# Designing a minibinder against a DUF2487 protein

The target was a DUF2487 domain-containing protein from Bacillaceae, possibly a single domain of it, and the binder was an 87-residue helical minibinder.

Target sequence: MQWNKQDLGQYLTAEEYIDTLLIPLVPISLATGEDMVKGAGQMETTNIFVKEMEKQYKGRIFLLPIYSYLSSPDLEAEAVRLNKWVENACQRPFRHVFFFTFDHQWKKQERLLSGNLLWLPSIKADDIQSKETKAVVNDQVSQLTELIKSYW

Starting binder: SELNREIVREVEAALRFARRVLREYKVSKKTRKYINKIIKETEKYLNKFLDLTADGDYDEDEANFALYTAYLKAKLLRVVAEKVVNQ

Backbone model:
Amino acid sequence: MQWNKQDLGQYLTAEEYIDTLLIPLVPISLATGEDMVKGAGQMETTNIFVKEMEKQYKGRIFLLPIYSYLSSPDLEAEAVRLNKWVENACQRPFRHVFFFTFDHQWKKQERLLSGNLLWLPSIKADDIQSKETKAVVNDQVSQLTELIKSYW
Amino acid sequence: SELNREIVREVEAALRFARRVLREYKVSKKTRKYINKIIKETEKYLNKFLDLTADGDYDEDEANFALYTAYLKAKLLRVVAEKVVNQ
Repeated sequence: MQWNKQDLGQYLTAEEYIDTLLIPLVPISLATGEDMVKGAGQMETTNIFVKEMEKQYKGRIFLLPIYSYLSSPDLEAEAVRLNKWVENACQRPFRHVFFFTFDHQWKKQERLLSGNLLWLPSIKADDIQSKETKAVVNDQVSQLTELIKSYW
Repeated sequence: SELNREIVREVEAALRFARRVLREYKVSKKTRKYINKIIKETEKYLNKFLDLTADGDYDEDEANFALYTAYLKAKLLRVVAEKVVNQ
């Protein structure tokens, strides 16, 4: 399930079966043009990953829109905010909460999150649509979904 | 890099934990086979990373792919081994 009117119509009829929340986390930096381009690429790659992960388990994963924040060496304030989102989500029958990110700062501050962090190092790809890149993405998505399934 | 060294240590710790669980807990034949499969795959990719980075001139993308594959398998390994402990 994704965050749109059609999917929400289906979700509200079967809430207990769609028990796994997936929250993508993407940092934004406007410090330099290079940072902006790199961050936009990371956003695009994150969308590809989380959409493929949701697609594997459409009947169980609920994918939220990307949570965007200012890039920072300290994410404590963002963690407090995200943990309130998790608290709010507990009003629905979600049994599992995952955060997905390429931002290594979350890996360092993982203990602050009220959920399971799925972190990967950044993927550098000149053409995210190339056959070679799609094969790598599909393989990594398969491993991420096997990991998510292990919590079920 | 410091991040890569942290990931290597985390992967190695997961391998040690899983092996300790196989020695010290009752593990069904099916679960033992599955844990051992994950151990072998985790070591394969960790060793590939270590071999690629042993030289000063290596393909960074190939090395990163190997390391983060080992990392994902190590996280899976820890979850599966923890289920044995908590059964």

All structures and outcomes described here were predicted by a model, and none was measured experimentally.

## The site

The target offered a strand bearing Trp119 and Leu120, a loop from Pro121 to Lys124, a helix bearing His104, Lys107 and Glu110, and a C-terminal helix that included Val136 through Tyr151. The binder's helix 3 lay across this surface, helix 1 approached the region around Trp119, and helix 2 contributed a hydrogen bond.

Each step mutated the best design so far, called the incumbent, and was judged against it.

## Helix 3 and the neighboring helices

The first step changed the binder's leucine 72 to methionine, which was predicted to be deleterious. Both side chains reached from helix 3 to the target's Leu120 and Leu144, so the contacts did not explain the result. A branched leucine may have fitted this hydrophobic spot better than a flexible methionine. Leucine stayed.

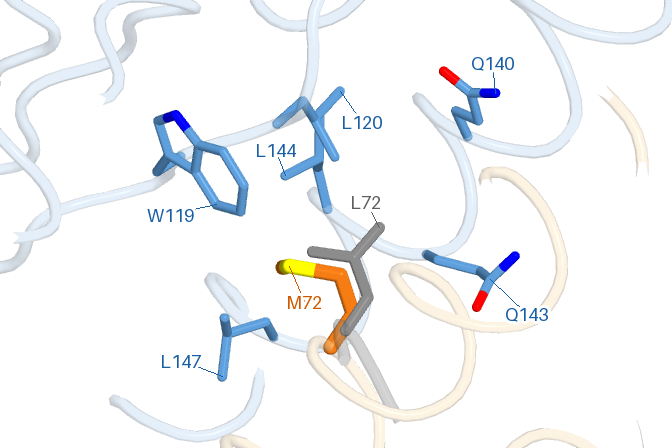
Leucine 72 (old side chain, gray) to methionine (new, orange), with target residues in blue, including Leu120 and Leu144. Throughout, dashed lines are the polar contacts of just the one model drawn; the text follows the consensus of the predictions, so the two can differ.

Next, tyrosine 71 to phenylalanine, also on helix 3, came out level with the incumbent and was not kept. Either ring rested against the target's Lys107 and Trp119, suggesting that the tyrosine hydroxyl added little.

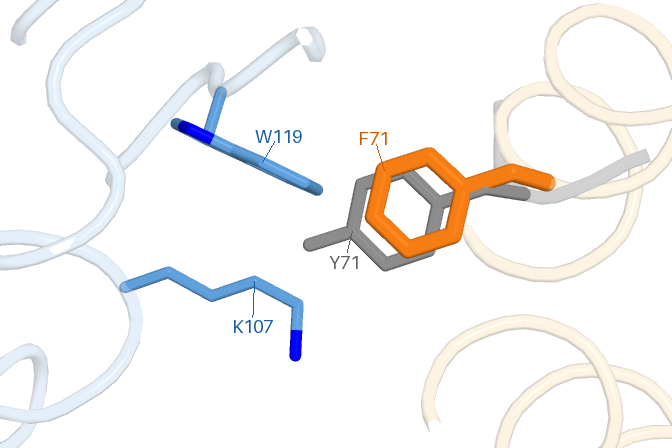
Tyrosine 71 to phenylalanine, beside the target's Lys107 and Trp119.

Tyrosine 34 to arginine on helix 2, together with asparagine 64 to aspartate on helix 3, was predicted to be neutral. The tyrosine had hydrogen-bonded to the target's Glu146, whereas arginine found no lasting partner despite its complementary charge. Position 64 stayed clear of the target in both forms, and the binder's Thr69 gained contact with the target's Gln143. The lost bond appeared dispensable in this combination, and the incumbent stood.

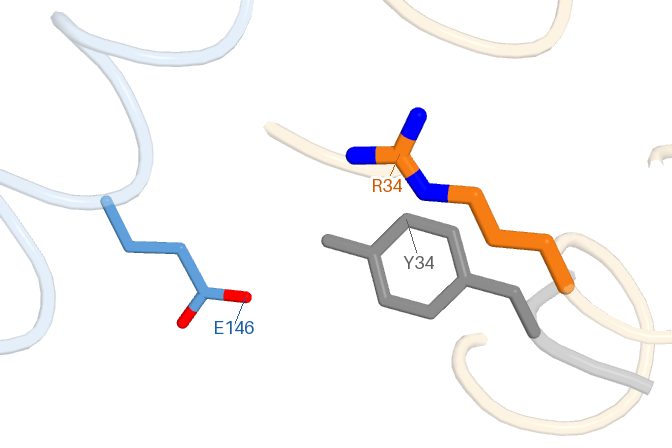
Tyrosine 34 to arginine, with the target's Glu146.

With isoleucine 7 to glutamate on helix 1 and glutamate 60 to lysine on helix 3, the design scored below the incumbent. Position 7 traded hydrophobic contact with the target's Trp119 for a salt bridge to its Lys107, and the binder's Leu3 also left Trp119. Position 60 lost its salt bridge to the target's Lys124, as expected when like charges meet. Either mutation could have been responsible, and neither was kept.

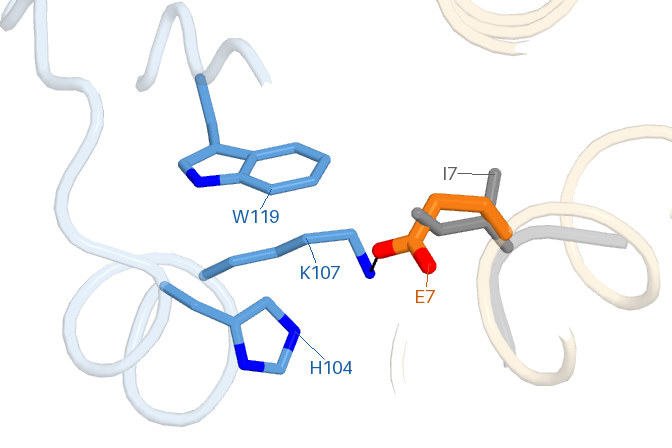
Isoleucine 7 to glutamate, with the target's His104, Lys107 and Trp119.

Valine 79 to leucine, late in helix 3, left the prediction essentially unchanged. Valine had touched the target's Ser150 and Tyr151, while the larger leucine met only Tyr151. The bond from the binder's Tyr34 to the target's Glu146 also disappeared. Extra bulk brought no evident advantage, so valine remained.

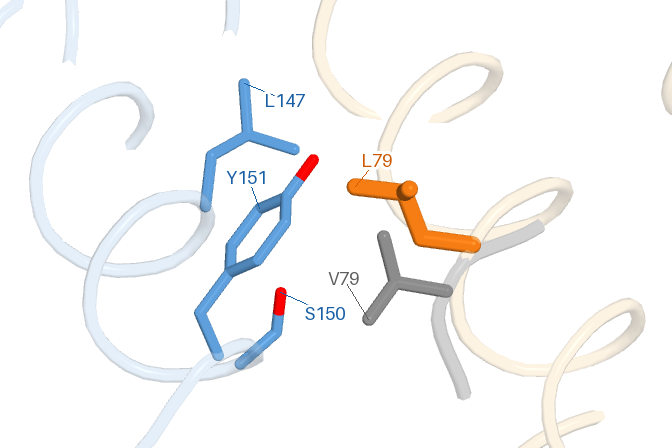
Valine 79 to leucine, near the target's Leu147, Ser150 and Tyr151.

## Positions 65 and 72 on helix 3

A step pairing phenylalanine 65 to methionine with leucine 72 to glutamine came out behind in the prediction. Phenylalanine had lain against the target's Val136 and Gln140, and methionine retained only Gln140. Glutamine hydrogen-bonded to the backbone of the target's Trp119 but gave up Leu120 and Leu144. A polar bond may have been a poor exchange for hydrophobic contact, although this step alone could not separate the mutations. The pair was discarded.

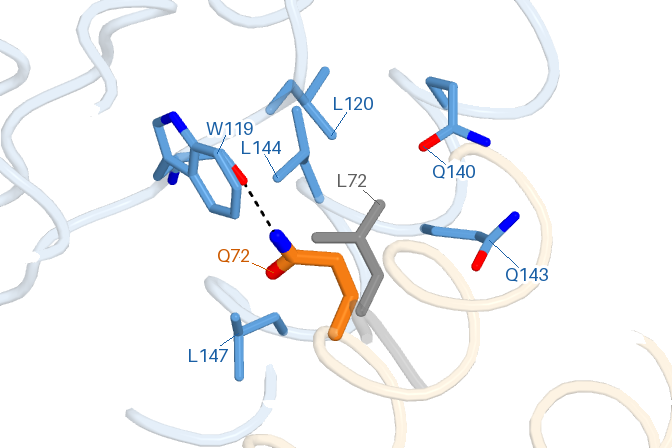
Leucine 72 to glutamine, with target residues including Trp119, Leu120 and Leu144.

Phenylalanine 65 to leucine, combined with leucine 72 to phenylalanine, made the design less likely to bind, by the model. The binder's Leu65 held the target's Val136 but not Gln140, and its Phe72 still met the target's Leu120 and Leu144. The ring may have been too bulky there, but the change at 65 was also a possible cause. The incumbent was retained.

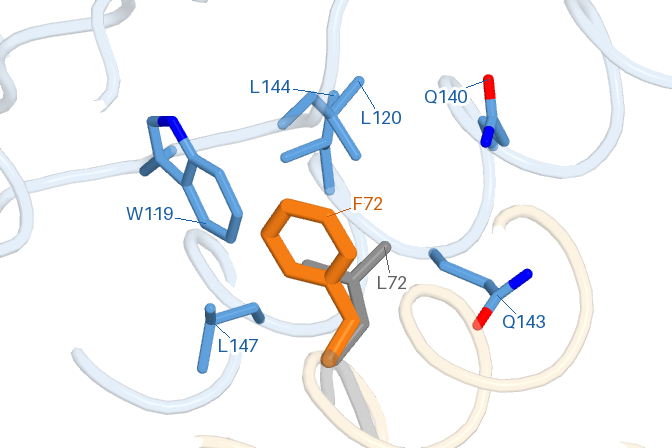
Leucine 72 to phenylalanine, among the target's Leu120, Leu144 and nearby residues.

On its own, phenylalanine 65 to methionine was predicted to be beneficial and gave a new incumbent. Methionine kept the target's Val136 and lost Gln140, so added contact did not account for the gain. A nonaromatic side chain may simply have settled more easily against the target helix. This result also pointed to Gln72 as the liability in the earlier pair containing Met65.

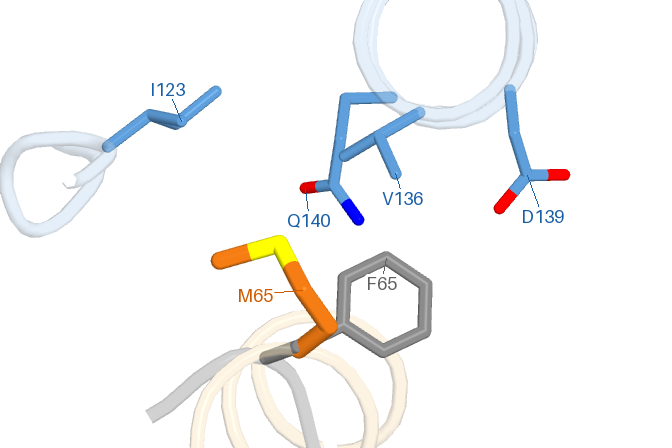
Phenylalanine 65 to methionine, near the target's Ile123, Val136, Asp139 and Gln140.

Leucine 72 to lysine scored far below the new incumbent and was dropped. Lysine preserved the leucine's contacts, which now comprised the target's Leu120, Gln143 and Leu144, and added hydrogen bonds to Gln140 and Gln143. On helix 1, however, Leu3 lost the target's His104, and Glu6 lost a salt bridge to the target's Lys107. The cost of placing a charge in hydrophobic surroundings probably outweighed the new bonds.

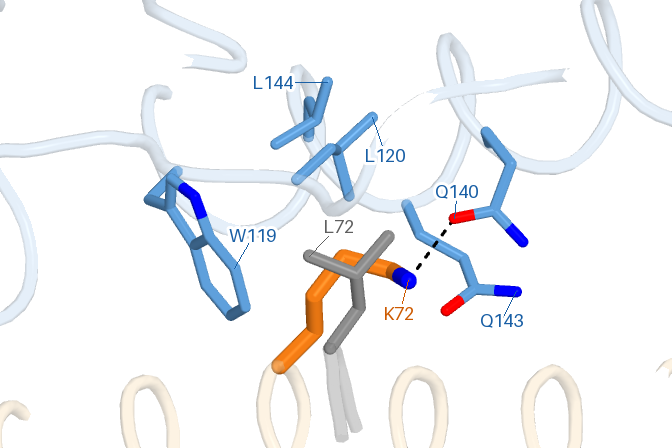
Leucine 72 to lysine, with target residues including Leu120, Gln140, Gln143 and Leu144.

## Around the target's Trp119

At the start of helix 1, leucine 3 to isoleucine came out ahead in the prediction and was carried forward. Both isomers touched the target's His104 and Trp119, while the binder's Glu60 lost its salt bridge to the target's Lys124. The contacts offered no explanation for the gain, though isoleucine's branching may have suited the two rings better.

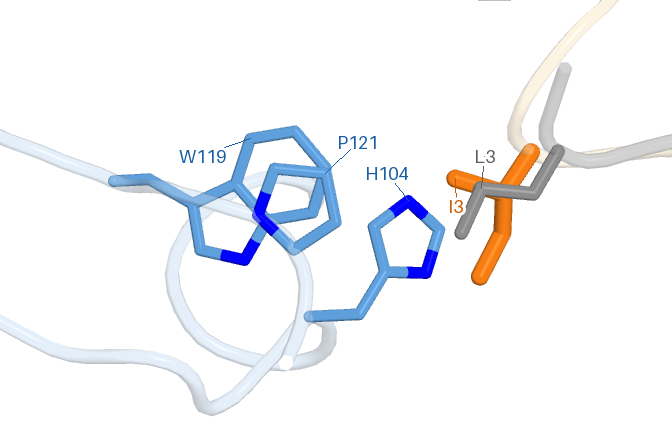
Leucine 3 to isoleucine, beside the target's His104, Trp119 and Pro121.

Tyrosine 71 to phenylalanine, repeated on this incumbent, was predicted to be neutral. The ring again lay against the target's Lys107 and Trp119, supporting the inference that the hydroxyl mattered little. Tyrosine remained.

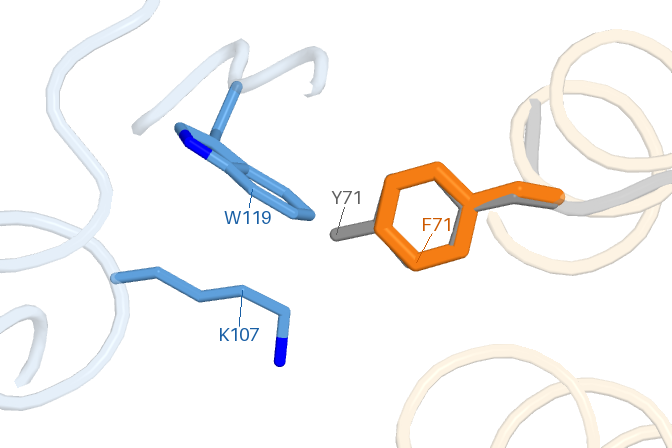
Tyrosine 71 to phenylalanine, with the target's Lys107 and Trp119.

After isoleucine 3 to alanine, the design was much less likely to bind, by the model. Isoleucine had reached the target's His104 and Trp119, but alanine's methyl group made no persistent contact. This position seemed to need enough hydrophobic bulk to span the gap, and isoleucine was retained.

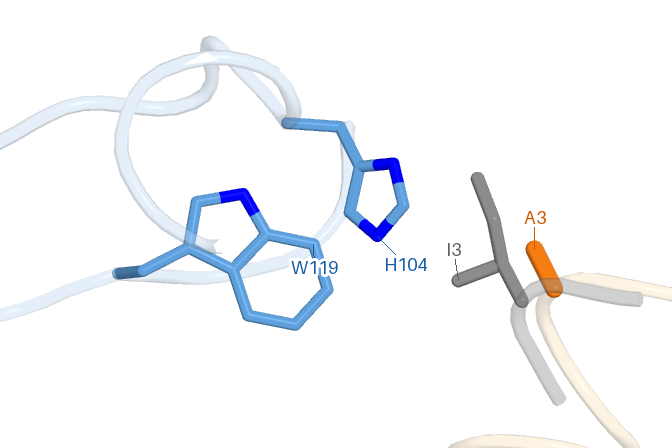
Isoleucine 3 to alanine, opposite the target's His104 and Trp119.

## The target's Lys107 and C-terminal helix

Glutamate 10 to tyrosine on helix 1 and leucine 76 to asparagine on helix 3 were together predicted to be strongly deleterious. Tyrosine gave up the salt bridge to the target's Lys107 and found no replacement. Leucine had sat against the target's Glu146 and Leu147, whereas the polar asparagine only grazed them and Ser150. The binder's Met65 regained the target's Gln140. With both a charge pair and a hydrophobic contact compromised, neither mutation could be singled out, and both were discarded.

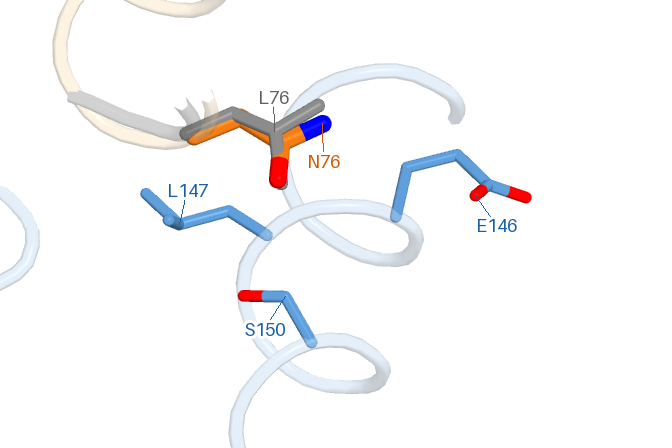
Leucine 76 to asparagine, with the target's Glu146, Leu147 and Ser150.

Aspartate 61 to valine with leucine 76 to isoleucine, both on helix 3, scored above the incumbent and replaced it. Aspartate had only brushed the target's Lys124, and valine made no lasting contact. Isoleucine retained the target's Glu146 and Leu147. Elsewhere, the binder's Ile3, Met65 and Thr69 gained contact with the target's Pro121, Gln140 and Gln143, respectively. The binder may have seated more closely overall, but the credit could not be divided between the mutations.

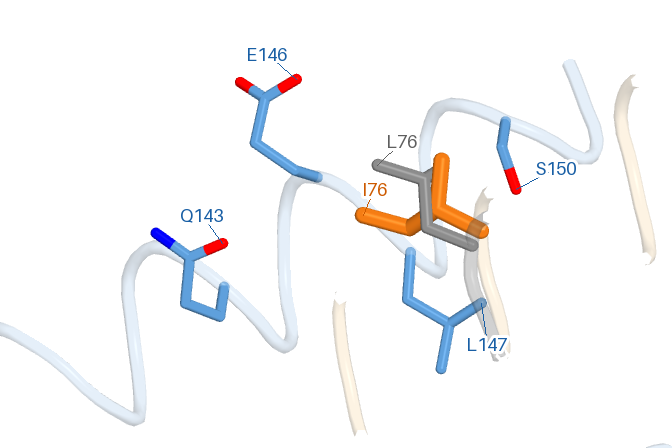
Leucine 76 to isoleucine, near the target's Gln143, Glu146, Leu147 and Ser150.

Threonine 69 to glutamine plus lysine 75 to isoleucine, again on helix 3, fell far behind in the prediction. Glutamine kept contact with the target's Gln143 but shifted the hydrogen bond from Gln140 to Asp139. Isoleucine, like lysine, touched the target's Leu147. Farther away, the binder's Ile3 lost the target's Pro121, and its Glu6 and Tyr71 both lost the target's Lys107. These scattered losses suggested a disturbed fit, which either mutation might have caused. Neither was adopted.

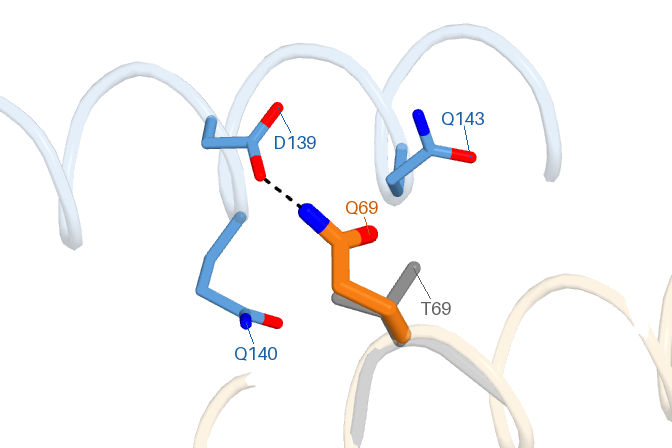
Threonine 69 to glutamine, with the target's Asp139, Gln140 and Gln143.

Methionine 65 to leucine scored about even with the incumbent, so methionine stayed. Both met the target's Val136 and Gln140, suggesting that either aliphatic side chain could serve. In hindsight, this made Phe72 the likelier liability in the earlier pair containing Leu65, although the background differed.

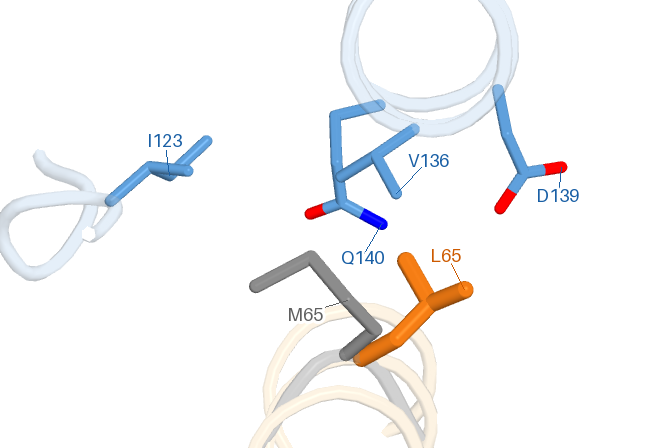
Methionine 65 to leucine, beside the target's Ile123, Val136, Asp139 and Gln140.

## What the target wanted

The best design carried leucine 3 to isoleucine, aspartate 61 to valine, phenylalanine 65 to methionine and leucine 76 to isoleucine. It came out far ahead of the starting binder in the prediction, with a confidently modelled interface.

Final binder: SEINREIVREVEAALRFARRVLREYKVSKKTRKYINKIIKETEKYLNKFLDLTADGDYDEVEANMALYTAYLKAKILRVVAEKVVNQ

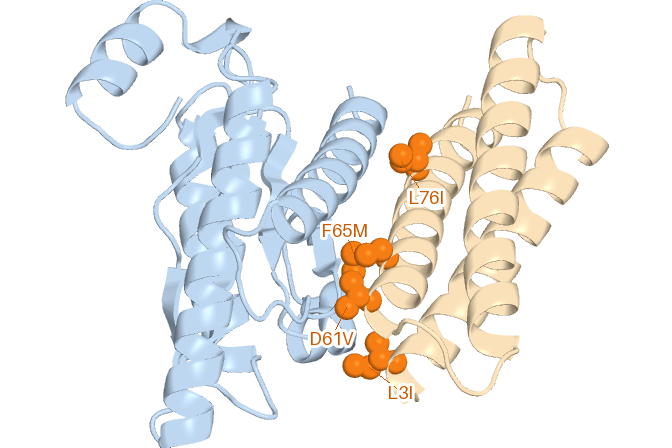
The final complex, with the target in pale blue, the binder in pale orange and side chains that differ from the start as orange spheres.

The predictions favored a hydrophobic interface with carefully matched shapes. At binder position 72, facing the target's Leu120 and Leu144, leucine was preferred to every alternative tried. Position 3 needed bulk against the target's His104 and Trp119, with isoleucine ahead of leucine. Position 65 favored methionine or leucine against the target's Val136, and isoleucine at 76, facing the target's Leu147, was favored in combination with Val61. Either tyrosine or phenylalanine suited position 71, and either valine or leucine suited 79.

The best model also retained the binder's Ile7 against the target's Trp119 and Tyr68 against its Pro121. Its polar contacts included the binder's Glu6 and Glu10 with the target's Lys107, Glu60 with Lys124, Thr69 with Gln140, Lys73 with Gln143, and Lys83 with the Ser150 backbone. Their individual contributions were not isolated.

The predictions argued most clearly against alanine at binder position 3 and against lysine, and probably glutamine, at 72, even though those two formed new hydrogen bonds. They also disfavored the pairs Glu7 with Lys60, Tyr10 with Asn76, and Gln69 with Ile75. Overall, they favored keeping well-fitted hydrophobic side chains against the target's nonpolar patches over exchanging them for extra polar bonds.